Target, homoserine kinase from Neisseria meningitidis serogroup B: MSVYTSVSDDEMRGFLSGYDLGEFVSLQGIAQGITNSNYFLTTTSGRYVLTVFEVLKQEELPFFLELNRHLSMKGVAVAAPVARKDGRLDSVLAGKPACLVACLKGSDTALPTAEQCFHTGAMLAKMHLAAADFPLEMENPRYNAWWTEACARLLPVLSQDDAALLCSEIDALKDNLGNHLPSGIIHADLFKDNVLLDGGQVSGFIDFYYACRGNFMYDLAIAVNDWARTADNKLDEALKKAFIGGYEGVRPLSAEEKAYFPTAQRAGCIRFWVSRLLDFHFPQAGEMTFIKDPNAFRNLLLSLG

Starting minibinder: KSEELLEFVRRYAEEKAERHGLTPLFDIESDDDYFYVKVFFIPPGSSSSEDAVEIDYFRIRRDRR

Predicted complex (target, then binder):
Amino acid sequence: MSVYTSVSDDEMRGFLSGYDLGEFVSLQGIAQGITNSNYFLTTTSGRYVLTVFEVLKQEELPFFLELNRHLSMKGVAVAAPVARKDGRLDSVLAGKPACLVACLKGSDTALPTAEQCFHTGAMLAKMHLAAADFPLEMENPRYNAWWTEACARLLPVLSQDDAALLCSEIDALKDNLGNHLPSGIIHADLFKDNVLLDGGQVSGFIDFYYACRGNFMYDLAIAVNDWARTADNKLDEALKKAFIGGYEGVRPLSAEEKAYFPTAQRAGCIRFWVSRLLDFHFPQAGEMTFIKDPNAFRNLLLSLG
Amino acid sequence: KSEELLEFVRRYAEEKAERHGLTPLFDIESDDDYFYVKVFFIPPGSSSSEDAVEIDYFRIRRDRR
């Protein structure tokens, strides 16, 4: 939690000695994130976002930072990491993994327009294509094996109806994972709060800490499930069509990919319903725990029929 | 300590709601060990949690005894 990571001026000067960014000017906390400690860092050379990672391990950080550097170089709207003097992207601050990234304009939205959906879909396709030559790999740690194991753990604490639904959906997905469909590096979490918008334009994708190898329809479905989700947890068809239309304008979809999309939507619902159920029923020990509503994707799943 | 965390949740929710053009409604329950905070993000002009676009949940450990 950001209130628990305090950084002295001497710590900041030590941290900045690894960068060619001039002198420390100021550090201002950002209240937007809960998982990590985020700050606006101002130096004599400019302004940056400093992230101190509260959960992510030091050895995990390079995959995500190198991915963001790669995507930035290819013209994808992401927060480009700032390299240290020695060329590394990862650092340590206050005994925790840390990094600097570029400031992005804009803000997220809770109520996207069709235009915003279209442009976000287009940028997602651009990201999928741009990562084709990215040399590092990451298996999806939260896919079929994970939700199968999680389901077994959840059964004793779920209602009879929820247990039946979850088991039925996971069983149906088991032989229909889309492993033969086009795949690559995916964001895996492209919810509305992970995209910054400046007017109708995408100014940045953020929070790549679930990025992994996966099929592109799964990634598109995760995004559509959130971007087109109504307040009563149904799907707005106009927003869905706009998002997919933007994506297809950059990366055309095959008939087989289109036929798979409903299954991908169900997999996306299962992925996030399961993770939220785990957080709800088995919250981590600590002074404060943040949990998203488990029922949002349960109810969307039911509405898909 | 718990007062500081409750204030953090209030600031987080108010800043998120303002950014999204929504209004936050808070429902706080407690037991001997925890505060359970629900934050309902509702459209402007609504006063009902049933109209929530999004709900965030926090569990905050209460101060000792």

All structures and binding effects described here were computed, not measured.

## Round 1: positions 56 and 61

With D56N and R61K, the binder was predicted to grip the target better, and both mutations were carried forward. On binder strand 3, Asn56 still lay against target Phe290 but lacked aspartate's salt bridge to target Lys292. That lysine also lost a salt bridge with binder Glu54 and a potentially repulsive approach to binder Lys16. Binder Lys61 preserved arginine's backbone hydrogen bond to target Glu287. This round alone could not credit either mutation.

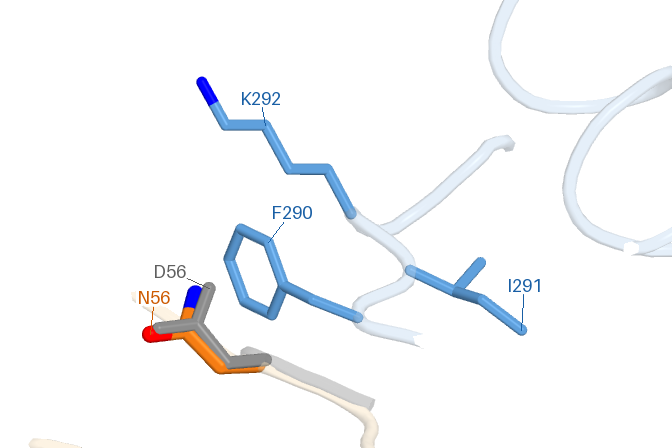
D56N beside target Phe290, Ile291 and Lys292, with the old side chain gray, the new one orange and target residues blue. Each close-up shows one of several predicted models, with close polar atoms joined by dashes; the text follows the consensus of the predictions, so the two can differ.

## Round 2: position 59

R59H improved predicted affinity over the running best and was kept. This strand 3 residue held its backbone hydrogen bond to target Thr289, while its side chain exchanged contact with target Pro283 for Ile291. A compact ring may have suited that nonpolar surface better than a long, charged chain.

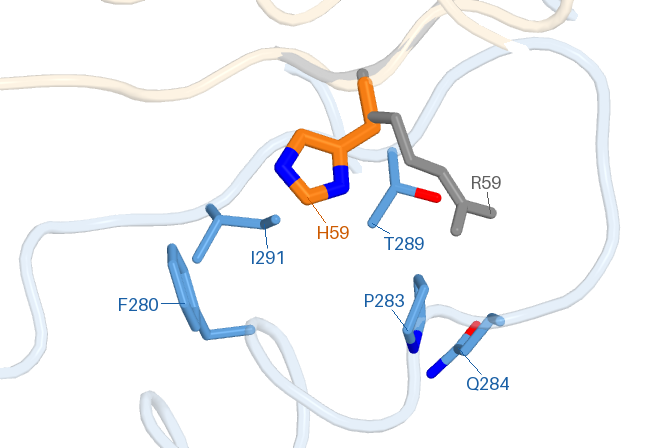
R59H with target Phe280, Pro283, Gln284, Thr289 and Ile291.

## Round 3: position 56

The computed effect of N56V was neutral for binding, so Asn56 stayed. Both side chains rested on target Phe290, suggesting that this contact did not require asparagine's amide.

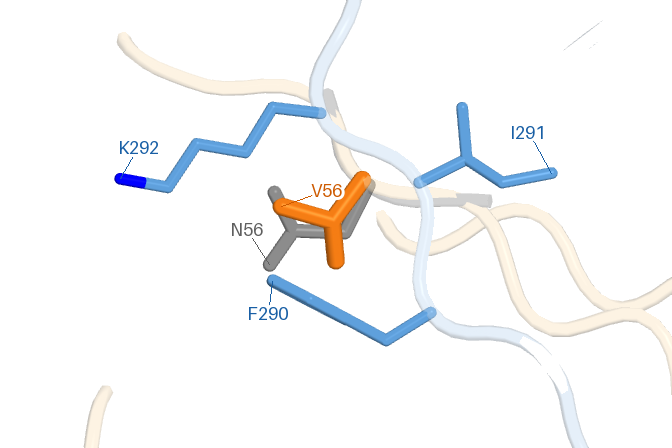
N56V near target Phe290, Ile291 and Lys292.

## Round 4: positions 55 and 59

With I55M and H59F, the modelled grip tightened, and the pair joined the running best. On strand 3, Met55 touched target Asp293 as isoleucine had. Binder Phe59 kept histidine's contacts and added target Phe280, while binder Phe8 and Tyr57 lost contact with target Val3 and Asp293, respectively. The added aromatic packing was a plausible source of the gain, although neither mutation was made alone.

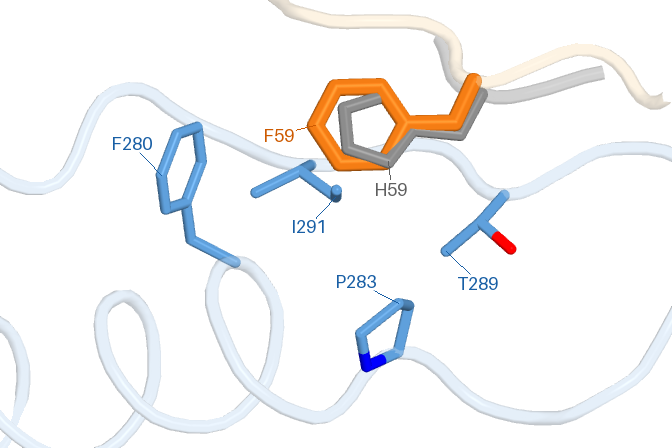
H59F among target Phe280, Pro283, Thr289 and Ile291.

## Round 5: position 59

F59L diminished predicted affinity versus the running best and was dropped. Leucine maintained the backbone bond to target Thr289 but leaned on Pro283 instead of Phe280 and Ile291. Hydrophobicity alone seemed insufficient, and a flat ring probably spanned this target patch better.

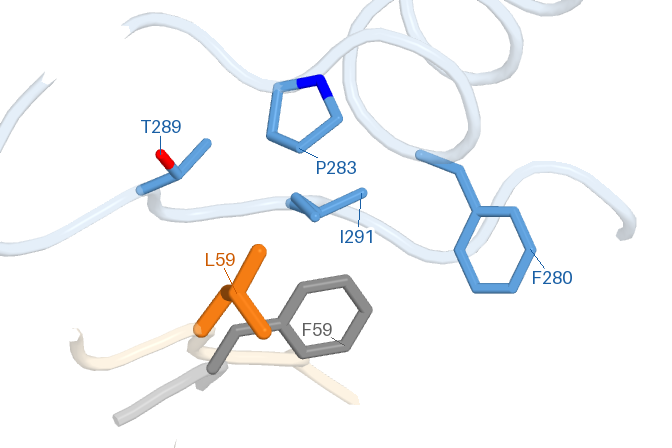
F59L with target Phe280, Pro283, Thr289 and Ile291.

## Round 6: positions 5 and 58

The computed effect of L5E with F58Y was strongly unfavorable for binding, and neither was kept. In binder helix 1, Leu5 had touched target Glu287 and Met288, whereas Glu5 reached only Met288. On strand 3, Tyr58 retained target Met288 and Phe290 and added Ile34, while binder Val53 lost target Leu111. An acid near Glu287 or a hydroxyl in nonpolar surroundings could each have been costly.

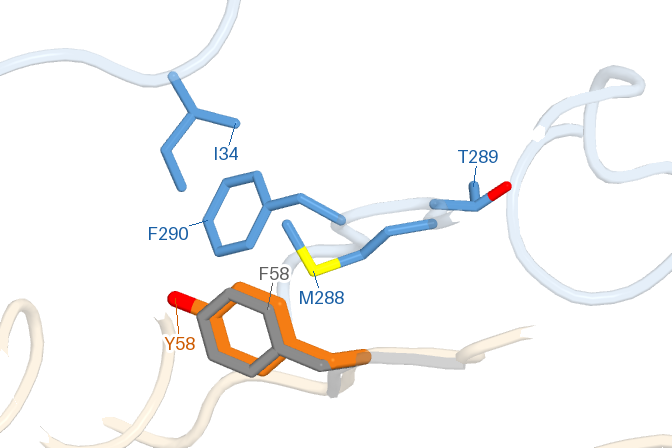
F58Y beside target Ile34, Met288, Thr289 and Phe290.

## Round 7: positions 12 and 20

With Y12L and H20Q, the binder was expected to hold the target far more weakly, and both helix 1 mutations were discarded. The binder adopted a different pose, in which Leu12 met target Phe280; Tyr12 had only grazed target Ala31. Binder His20 had hydrogen-bonded to target Asp108 and nestled against Asp108, Thr109 and Ala110, but Gln20 found no consistent partner. Losing that anchor may have shifted the binder, though Y12L could also have contributed.

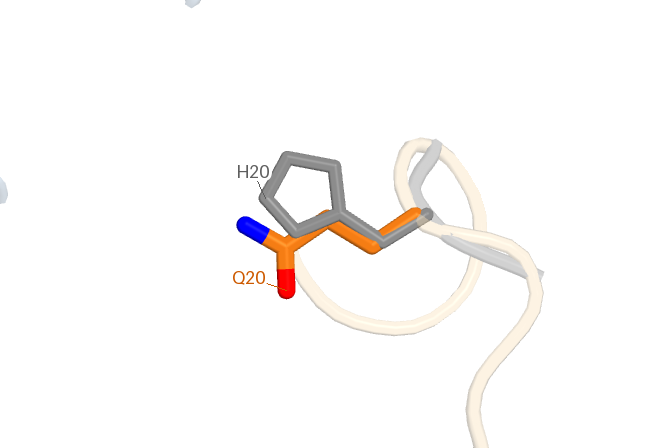
H20Q, with the old binder superimposed on the new pose and no target residue near enough to draw.

## Round 8: position 57

Y57F lowered predicted affinity relative to the running best, so Tyr57 remained on strand 3. Both residues contacted target Phe280 and Ile291 and made a backbone hydrogen bond to Ile291. Elsewhere, binder Phe8 gained target Val3 and binder Val53 lost target Leu111. The contacts did not clearly explain why the hydroxyl mattered.

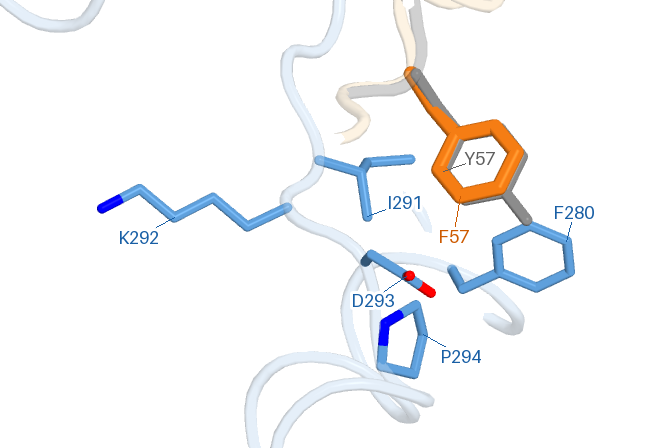
Y57F among target Phe280, Ile291, Lys292, Asp293 and Pro294.

## Round 9: positions 8 and 59

The modelled effect of F8L with F59L was highly unfavorable for binding, and the pair was rejected. In helix 1, Phe8 had sat against target Met1 and Met288, while Leu8 merely brushed target Ser2, Tyr4 and Met288. Binder Leu59 again traded target Phe280 and Ile291 for Pro283. Since F59L alone had cost less, the ring at position 8 probably contributed useful packing too.

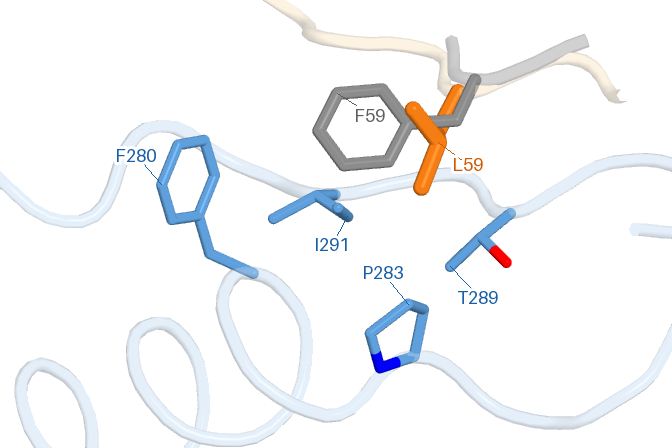
F59L near target Phe280, Pro283, Thr289 and Ile291.

## Round 10: positions 1 and 5

With K1R and L5I, the predicted grip was about the same, and the running best stood. At the binder's N-terminus, Arg1 added a salt bridge to lysine's existing contact with target Glu287. Binder Ile5 touched target Glu287 and Met288 as leucine had, but binder Ile60 lost Met288. These changes may have offset each other, or each mattered little.

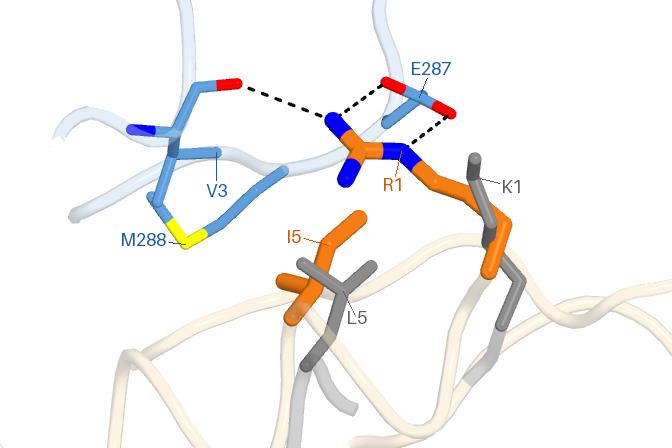
L5I and K1R with target Val3, Glu287 and Met288.

## Round 11: positions 58 and 60

F58E with I60L sharply diminished predicted affinity versus the running best, and neither was adopted. Binder Phe58 had covered target Met288 and Phe290, with its strand neighbor Ile60 also against Met288. The variant could not be placed reliably, leaving its contacts unknown. Putting a charge against that hydrophobic surface was the likelier cause, but it was not isolated.

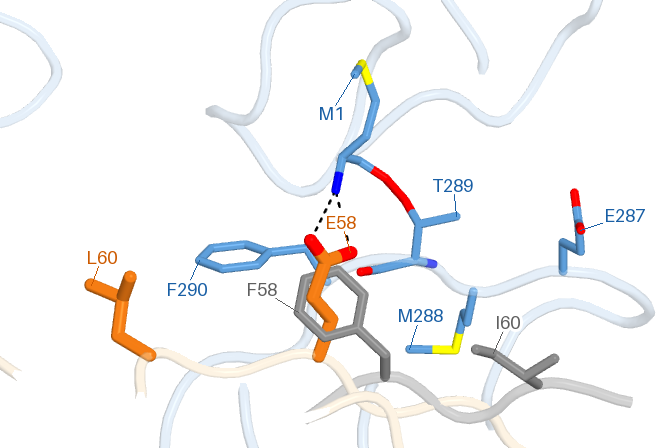
F58E and I60L with target Met1, Glu287, Met288, Thr289 and Phe290.

## Round 12: position 61

The computed effect of K61E was very unfavorable for binding, so Lys61 stayed. Lysine had lain against target Glu287 and bonded to its backbone, whereas the variant had no dependable binding mode. Repulsion between the two glutamates may have disrupted this end of the strand pairing.

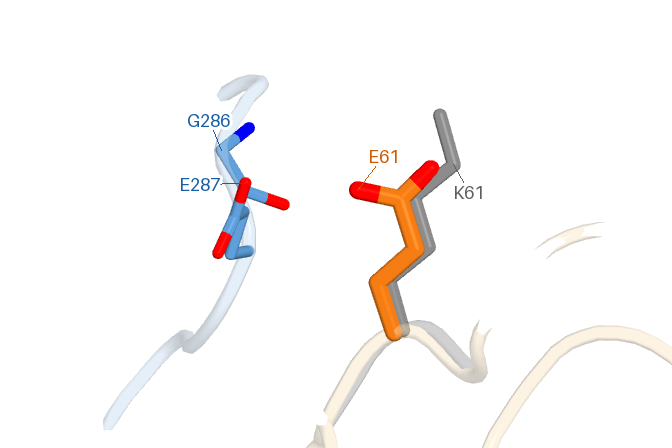
K61E overlaid on the earlier design's pose, beside target Gly286 and Glu287.

## Round 13: position 59

With F59Q, the binder was predicted to grip far less well, and Phe59 was retained. Glutamine kept the backbone bond to target Thr289 but lost the packing against target Phe280 and Ile291, while binder Phe8 gained target Val3. A flexible, polar side chain apparently suited this nonpolar patch even less than leucine had.

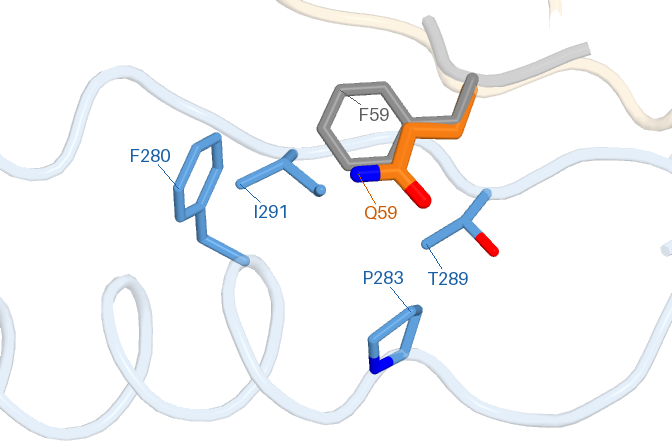
F59Q beside target Phe280, Pro283, Thr289 and Ile291.

## Round 14: position 56

N56D greatly reduced predicted affinity from the running best and was set aside. Aspartate touched target Phe290 just as asparagine had, without regaining its original salt bridge to target Lys292. The unchanged contact did not explain the loss, but the tolerance for valine suggested that negative charge was the problem.

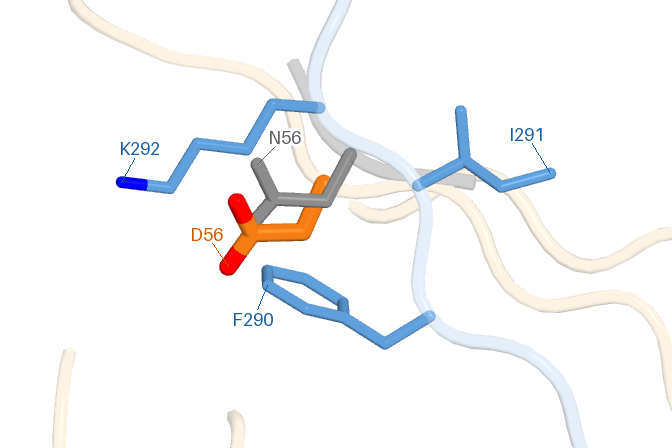
N56D with target Phe290, Ile291 and Lys292.

## Round 15: position 61

The modelled effect of K61R was neutral for binding, and Lys61 remained. Both basic residues contacted target Glu287 and hydrogen-bonded to its backbone. Together with round 14, this pointed to D56N as the source of the gain in round 1.

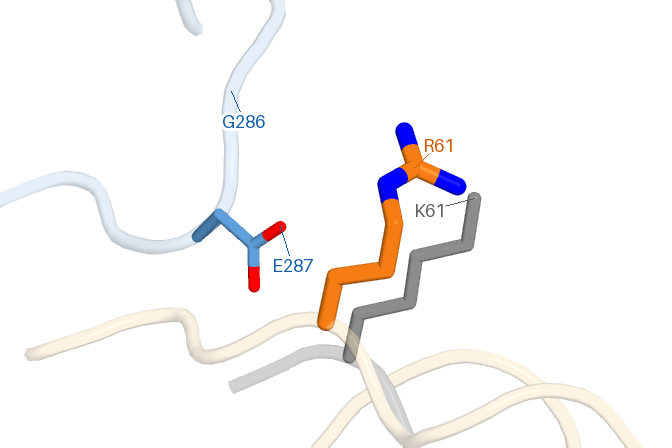
K61R near target Gly286 and Glu287.

## The resulting design

The overall best came from round 4. It carried I55M, D56N, R59F and R61K and was predicted to bind far better than the starting design.

Final sequence: KSEELLEFVRRYAEEKAERHGLTPLFDIESDDDYFYVKVFFIPPGSSSSEDAVEMNYFFIKRDRR

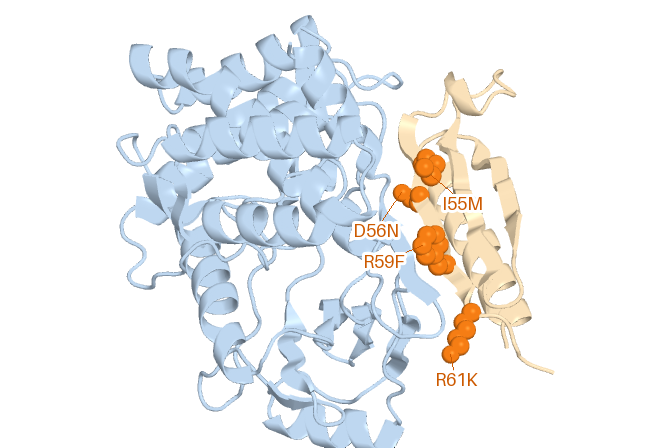
The final complex, with the target pale blue, the binder pale orange and side chains that differ from the start as orange spheres.

## What the predictions favored

The predictions favored a binder whose strand 3 paired with the target backbone, joining binder positions 57, 59 and 61 to target Ile291, Thr289 and Glu287. Along that strand, they preferred an uncharged residue at 56, tyrosine over phenylalanine at 57, phenylalanine at 59 against target Phe280 and Ile291, and lysine or arginine at 61.

Evidence elsewhere came from paired mutations and was less certain. It supported hydrophobic residues at binder positions 5, 8, 58 and 60 around target Met288, particularly phenylalanine at 8 and 58. It also supported keeping binder Tyr12 and His20, the latter against the target's Asp108 loop. Binder Met55 had no separately established benefit.

The clearest predicted liabilities were acids at binder positions 56 and 61 and replacement of the ring at 59 with leucine or glutamine. Acids at 5 and 58 also appeared best avoided.